# Reshaping a minibinder against a cytoplasmic protein from Rothia

Let us begin with a phenylalanine. It sat on a loop of our target, a cytoplasmic protein from Rothia, and shared the site with several strands and a loop bearing histidine, methionine and asparagine. Every structure and outcome that follows came from computation, not measurement.

The target sequence: MGTPNSREITAEDLHEVVDQIALTMPLATSDQPFGPRNTVYRISGKIFAMYTDGIGYPIVNLKTDPEESEVLQRMYPSIIPGWHMNKRHWISVGAGKGVTRQLLEELIEDAYLRIMYALPKVKRPIEFRERPVPEKH

The starting binder, 75 residues long: QELDEDGLTPAEQAAKRIKDALDEILDDGFQGGASPEAMLVALEDMHRSIGEPTPPQERVVRSLREEIRRLIAAQ

A model of the two together, with the target as the first chain:
């Protein structure tokens, strides 16, 4: 008997699942500037995720980096270069083989952290202002 | 006329939200090397997603469309 997190999500459920996950991120907000079928997720004004169905099926655009993007695109048929976004630093994730709630949780959290750690410390959630961040100078 | 803390009507607030989102999305696309033609397609797709935009929202889309079209013509 599988857990809900290991079950592949359906296209019909993608929006709700993304919404549930993204809004658990500290101080994350959302708005729907392009109507109810399009949701932008932000931390301190910066977009880390964008849900849309503008390519004929539901996707979520997520911030990533070029190396991670390439790996994900090789592993998952429904992950493609970011639609209408910087293709080196964004991916588009649709429902498909291997795309589970657990994968989305990992990808959405990673996208959030990439944007959040790029913020000035005063704009970060308090729990990330005083927490050591691995870094190289 | 009903105003928020910043002196904006609800219609102006909605238009500002669309403008802010479009500005960020289009700027990100251009930074990634997208052509003005590709960004026009993006703009029209997002406009279509709005469904029934209000007049202030239409003005934002129209202004951005004209700006992108000028970039295309300058090629």
């Amino acid at each position: 008997m599988g857990t809900p997190n290991s079950r592949e999500i359906t296209a019909e459920d993608l929006h709700e699942v993304v919404d549930q996950i993204a809004l658990t991120m500290p101080l994350a907000t959302s708005d729907q500037p392009f109507g109810p079928r399009n949701t932008v997720y932000r931390i301190s004004g910066k977009i880390f995720a964008m849900y849309t169905d503008g390519i004929g099926y539901p996707i979520v655009n997520l911030k990533t980096d070029p190396e991670e993007s390439e790996v994900l695109q090789r592993m998952y048929p429904s992950i493609i270069p970011g639609w209408h976004m910087n293709k080196r630093h964004w991916i588009s994730v649709g429902a498909g083989k291997g795309v589970t709630r657990q994968l989305l949780e990992e990808l959405i959290e990673d996208a959030y952290l990439r944007i959040m750690y790029a913020l000035p410390k005063v704009k970060r959630p308090i729990e990330f202002r005083e927490r050591p961040v691995p870094e190289k100078h | 006329q009903e105003l928020d803390e910043d002196g904006l009507t609800p219609a102006e607030q909605a238009a500002k939200r669309i403008k802010d989102a479009l500005d960020e999305i289009l700027d990100d696309g251009f930074q990634g090397g997208a052509s003005p033609e590709a960004m026009l397609v993006a703009l029209e797709d997002m406009h279509r997603s709005i469904g029934e935009p209000t007049p202030p929202q239409e003005r934002v889309v129209r202004s951005l469309r004209e700006e992108i079209r000028r970039l295309i013509a300058a090629q």

That phenylalanine was the target's Phe34, surrounded by the binder's Ala21, Leu22 and Ile25 from helix 1, and Met46 and Ile50 from helix 2. The binder's Glu24, Asp28 and Asp45 added hydrogen bonds. Each round made substitutions in the best binder so far, which we will call the reference.

## Alanine 21 to methionine, glycine 32 to serine

Round 1 changed alanine 21 to methionine and glycine 32 to serine, and predicted affinity decreased. Both lay in helix 1, where Ala21 had rested against the target's Phe34 and Gly32 had grazed its Asn86. The variant could not be placed reliably, so crowding near Phe34 was only a possible explanation.

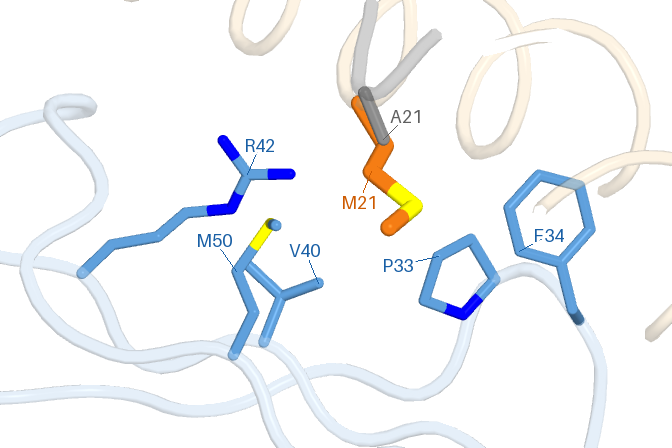
Alanine 21 to methionine, with the old side chain gray, the new one orange, and target residues, including Pro33 and Phe34, blue. Only one of the repeated predictions is pictured each time, with dashes for its possible hydrogen bonds; the text follows the consensus of the predictions, so the two can differ.

## Alanine 21 to tyrosine, aspartate 28 to isoleucine

Alanine 21 to tyrosine with aspartate 28 to isoleucine was inferior by the score. No dependable pose emerged. Asp28, in helix 1, had lain against the target's Asn86 and hydrogen-bonded to its Trp90. An isoleucine side chain cannot make that bond, and tyrosine may have been too bulky beside the target's Phe34.

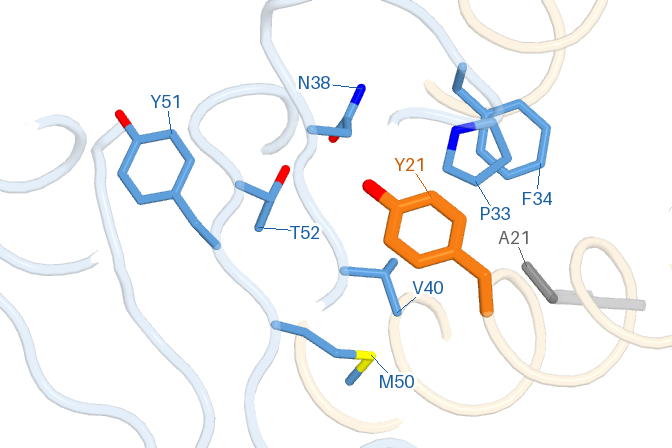
Alanine 21 to tyrosine, near the target's Pro33, Phe34 and Met50.

## Glycine 29 to methionine, alanine 42 to valine

With glycine 29 to methionine and alanine 42 to valine, predicted affinity increased greatly. Gly29, in helix 1, had lacked a steady partner, whereas methionine reached the target's Met85. In helix 2, valine lay against the target's His84, as alanine had. Both plausibly buried more nonpolar surface, though their contributions could not be separated. This design became the reference.

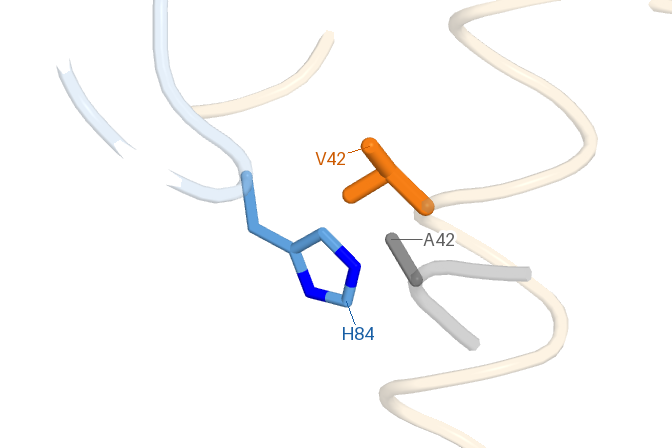
Alanine 42 to valine, beside the target's His84.

## Alanine 21 to methionine, aspartate 45 to leucine

Round 4 paired alanine 21 to methionine with aspartate 45 to leucine, and was far inferior by the score. Its placement was uncertain. Asp45, in helix 2, had hydrogen-bonded to the target's His84, which leucine's side chain cannot do. Three designs with a larger residue 21 had now lost, suggesting limited room, although each carried another substitution.

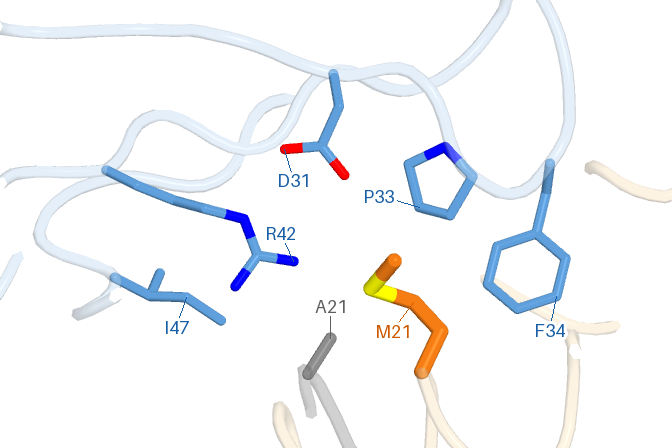
Alanine 21 to methionine, near the target's Phe34, Arg42 and Ile47.

## Methionine 29 to leucine, glycine 32 to glutamate

Changing methionine 29 to leucine and glycine 32 to glutamate decreased predicted affinity. Leu29 kept the contact with the target's Met85 and added its Trp83, while Glu32 formed a salt bridge with the target's Lys63 and a hydrogen bond to its His89. But the binder shifted, and despite other gains, its Ile25 left the target's Met85 and its Asp28 no longer rested on the target's Asn86. Those losses may have outweighed the additions.

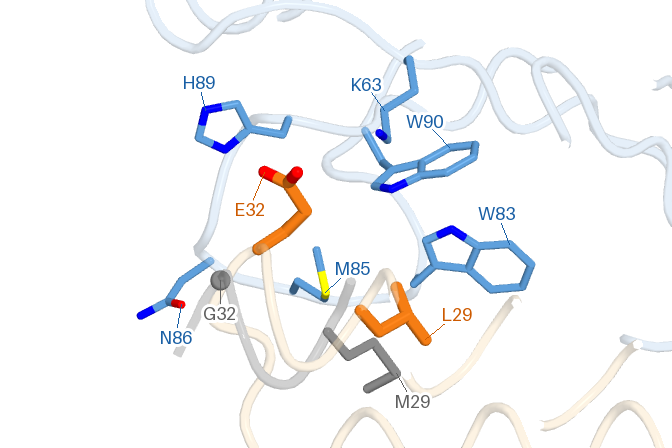
Methionine 29 to leucine and glycine 32 to glutamate, with the target's Lys63, Trp83, Met85 and His89.

## Isoleucine 25 to lysine, aspartate 28 to glutamate

Next came isoleucine 25 to lysine and aspartate 28 to glutamate, and predicted affinity decreased sharply. With no trustworthy pose, we have only the old contacts to reason from. Lysine brought a charge where Ile25 had met the target's nonpolar Met85. Glutamate, one carbon longer than aspartate, may have misaligned the hydrogen bonds to the target's Asn86 and Trp90.

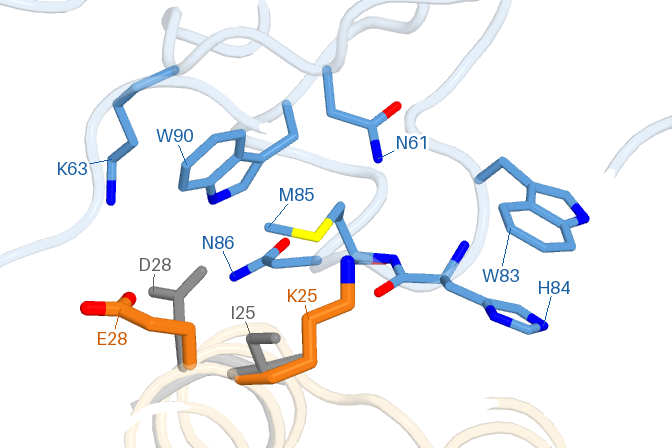
Isoleucine 25 to lysine and aspartate 28 to glutamate, laid onto the reference pose near the target's Met85, Asn86 and Trp90.

## Aspartate 28 to tyrosine, methionine 46 to phenylalanine

Aspartate 28 to tyrosine, together with methionine 46 to phenylalanine, proved far inferior by the score. The complex could not be modelled with confidence. Met46, in helix 2, had nestled against the target's Phe34 and Met50, and phenylalanine preserved its nonpolar character. Replacing the small, hydrogen-bonded Asp28 with a large ring was chemically more drastic, but this round alone could not assign blame.

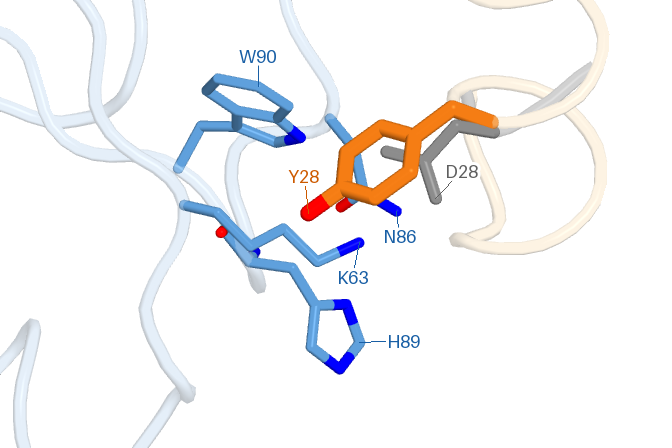
Aspartate 28 to tyrosine, laid onto the reference pose near the target's Lys63, Asn86 and Trp90.

## Methionine 46 to glycine, serine 49 to glutamine

Round 8 took methionine 46 to glycine and serine 49 to glutamine, with a large decrease in predicted affinity. Both helix 2 positions had pressed against the target's Phe34 and now merely brushed it, and residue 46 also lost the target's Met50. Ala21 gained the target's Pro33, apparently to little avail. Glycine probably left a cavity and may have loosened the helix.

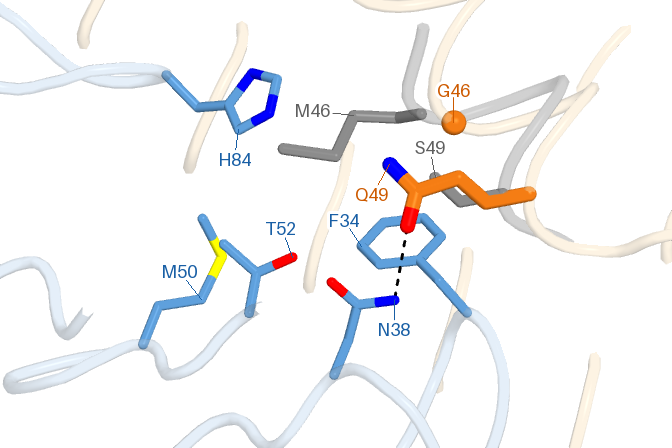
Methionine 46 to glycine and serine 49 to glutamine, near the target's Phe34, Asn38 and Met50.

## Leucine 22 to lysine, aspartate 28 to asparagine

Leucine 22 to lysine and aspartate 28 to asparagine gave a design far inferior by the score. It found no convincing position on the target. Leu22, in helix 1, had touched the target's Phe34, where burying a charge would probably be costly. Asparagine kept aspartate's size but removed its charge and swapped an acceptor for a donor. Either substitution could have been responsible.

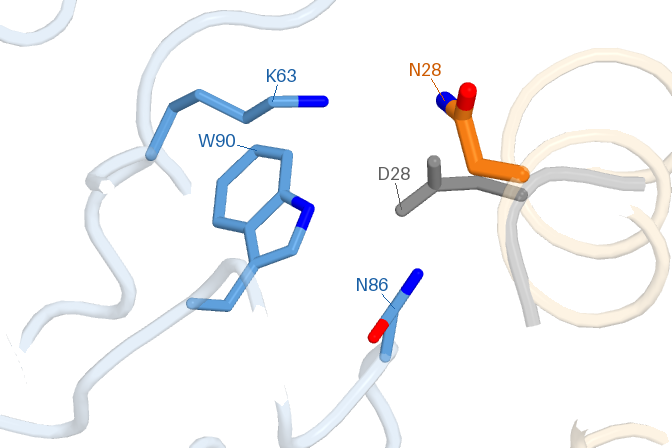
Aspartate 28 to asparagine, laid onto the reference pose near the target's Lys63, Asn86 and Trp90.

## Isoleucine 18 to valine, glutamate 24 to tryptophan

After isoleucine 18 to valine and glutamate 24 to tryptophan, both in helix 1, predicted affinity decreased. Valine kept the target's Pro33 but fell short of its Phe34. Glu24 had lain along the target's Lys46 and Ile47, hydrogen-bonding to the latter's backbone. Tryptophan touched the target's Ile47, Met85 and Trp90 but gave up that bond, and the binder's Met29 lost Met85. The ring seemed a poor exchange.

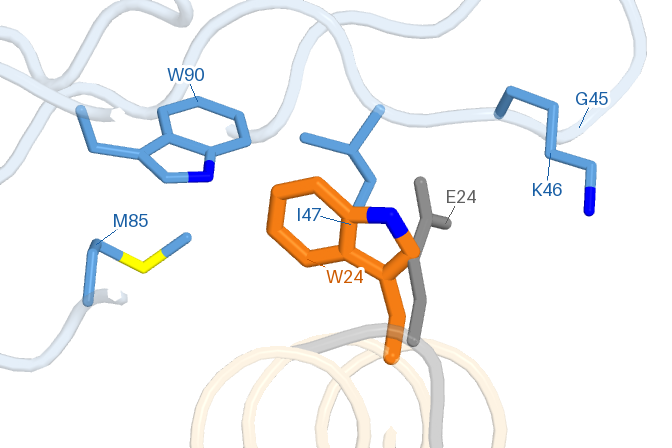
Glutamate 24 to tryptophan, near the target's Lys46, Ile47, Met85 and Trp90.

## Arginine 17 to glutamine, glutamate 24 to tyrosine

Round 11, arginine 17 to glutamine with glutamate 24 to tyrosine, was inferior by the score. Residue 17, in helix 1, only skimmed the target in either form. Tyr24 leaned on the target's Ile47 and Trp90 without the backbone hydrogen bond, again suggesting that this bond mattered. Meanwhile, the target's His84 traded packing with the binder's Asp45 for packing with its Met29.

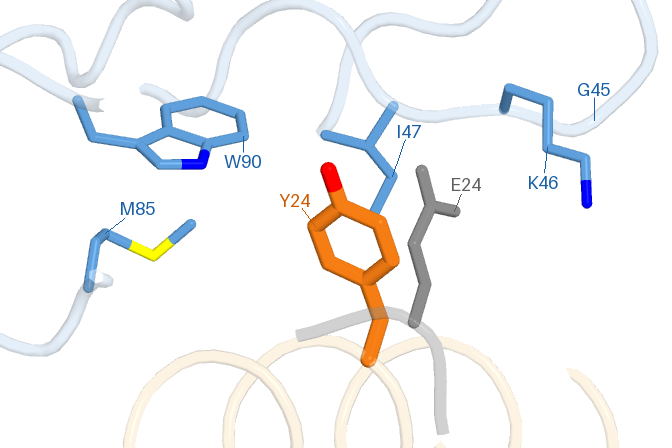
Glutamate 24 to tyrosine, near the target's Lys46, Ile47 and Trp90.

## Isoleucine 18 to valine, methionine 46 to phenylalanine

Combining isoleucine 18 to valine with methionine 46 to phenylalanine was superior by the score, and this became the reference. Val18 again held only the target's Pro33. Phe46 retained the target's Phe34 and Met50 and added its His84. Phe34 also gained packing from the binder's Ile25 and a backbone hydrogen bond with the binder's Ile50.

The new ring may have filled the space between the target's loops more completely. Both substitutions had appeared in losing pairs, which pointed suspicion at their earlier partners, Trp24 and Tyr28.

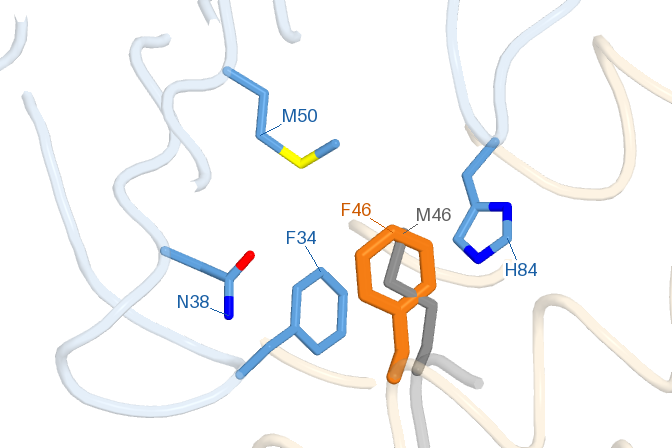
Methionine 46 to phenylalanine, among the target's Phe34, Asn38, Met50 and His84.

## Glutamate 24 to aspartate, glutamine 57 to asparagine

Shortening glutamate 24 to aspartate and glutamine 57 to asparagine decreased predicted affinity greatly. Residue 57, in helix 3, had no steady target contact either way. Asp24 kept its predecessor's contacts and added a salt bridge to the target's Lys46, so local contacts did not explain the result. Farther off, the binder's Asp28 gained a salt bridge to the target's Lys63 but lost packing and a hydrogen bond with its Asn86, and the binder's Ile50 lost its backbone bond. Perhaps the shorter side chain pulled the interface out of register.

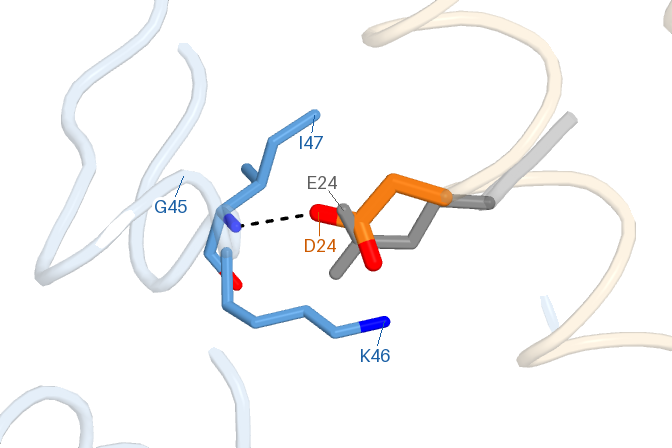
Glutamate 24 to aspartate, beside the target's Gly45, Lys46 and Ile47.

## Glycine 32 to leucine, isoleucine 50 to serine

Glycine 32 to leucine plus isoleucine 50 to serine was far inferior by the score. No reliable pose resulted. Serine removed nonpolar bulk that helix 2 had held against the target's Phe34, while leucine may have crowded the target's Asn86 loop.

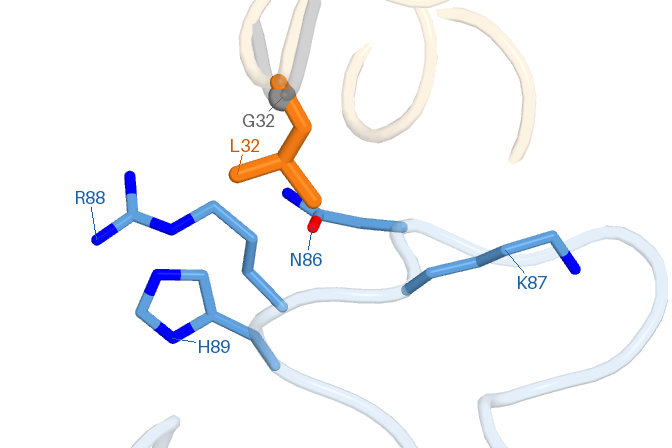
Glycine 32 to leucine, laid onto the reference pose near the target's Asn86, Lys87, Arg88 and His89.

## Aspartate 45 to leucine, isoleucine 50 to phenylalanine

When round 15 changed aspartate 45 to leucine and isoleucine 50 to phenylalanine, predicted affinity decreased steeply. Leu45 lost the hydrogen bond to the target's His84 and scarcely reached it. Phe50 still touched the target's Phe34 but lacked the backbone bond, and the binder's Asp28 let go of the target's Asn86. New contacts with the target's Pro33 and Arg42 apparently could not compensate.

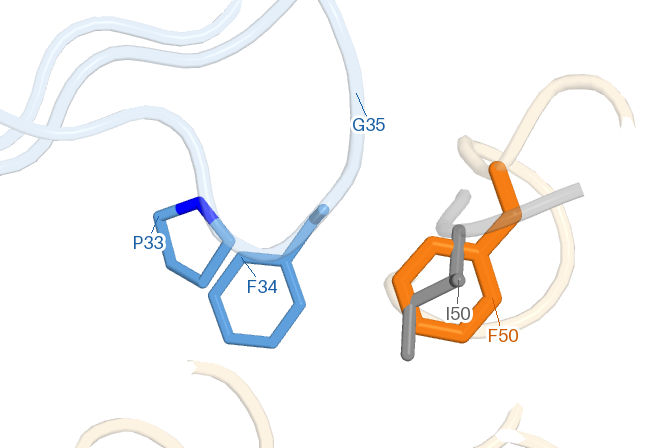
Isoleucine 50 to phenylalanine, beside the target's Pro33, Phe34 and Gly35.

## Alanine 38 to glutamate, methionine 39 to leucine

With alanine 38 to glutamate and methionine 39 to leucine, predicted affinity increased, and both were kept. Neither helix 2 position had steadily touched the target, and now Glu38 only grazed its Lys87. The binder's Met29 gained the target's His84, while the binder's Ile50 lost its backbone bond. These contacts explained little, though charge attraction or altered packing within the binder may have helped.

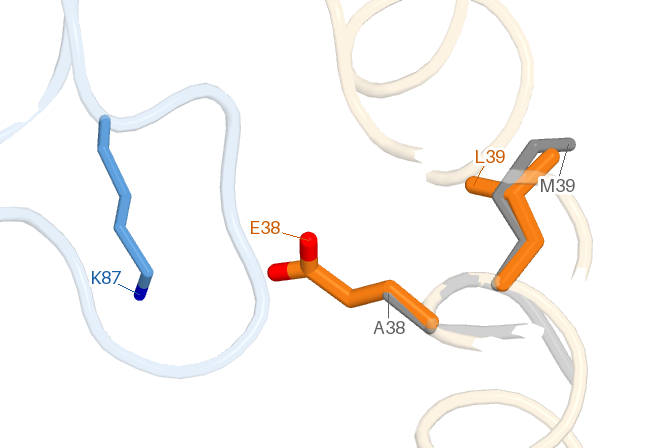
Alanine 38 to glutamate and methionine 39 to leucine, with the target's Lys87.

## The substitutions carried forward

That design was the best overall, far superior to the start by the score, with a confidently predicted interface. It carried Val18, Met29, Glu38, Leu39, Val42 and Phe46.

Its sequence: QELDEDGLTPAEQAAKRVKDALDEILDDMFQGGASPEELLVVLEDFHRSIGEPTPPQERVVRSLREEIRRLIAAQ

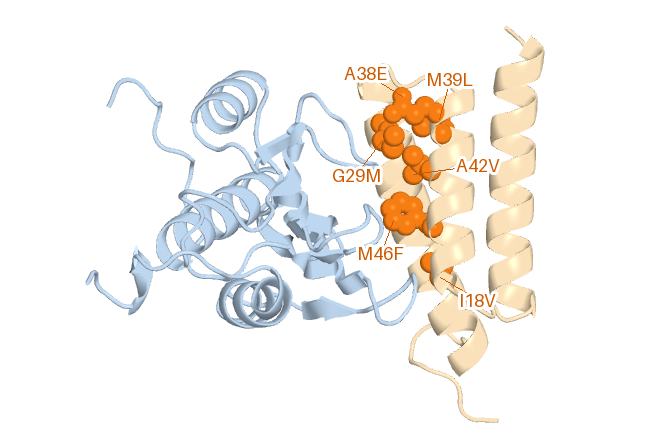
The whole final complex, with the target pale blue, the binder pale orange, and side chains that differ from the start as orange spheres.

So what did this target want? Substitutions came in pairs, so each lesson about one position is an inference. Around the target's Phe34, the predictions favored a nonpolar enclosure from the binder: a small Ala21, aliphatic Leu22, Ile25 and Ile50, and an aromatic Phe46. Against the target's His84 and Met85, they favored the binder's nonpolar Met29 and Val42.

They also favored three well-placed binder acids: Glu24 for the target's Ile47 backbone, Asp28 for its Asn86 and Trp90, and Asp45 for its His84. Every design that replaced one lost ground, even with a close chemical relative. The other things to avoid, by these predictions, were bulk at binder position 21, charge at 22 or 25, very small residues at 46 or 50, and replacement of Gly32.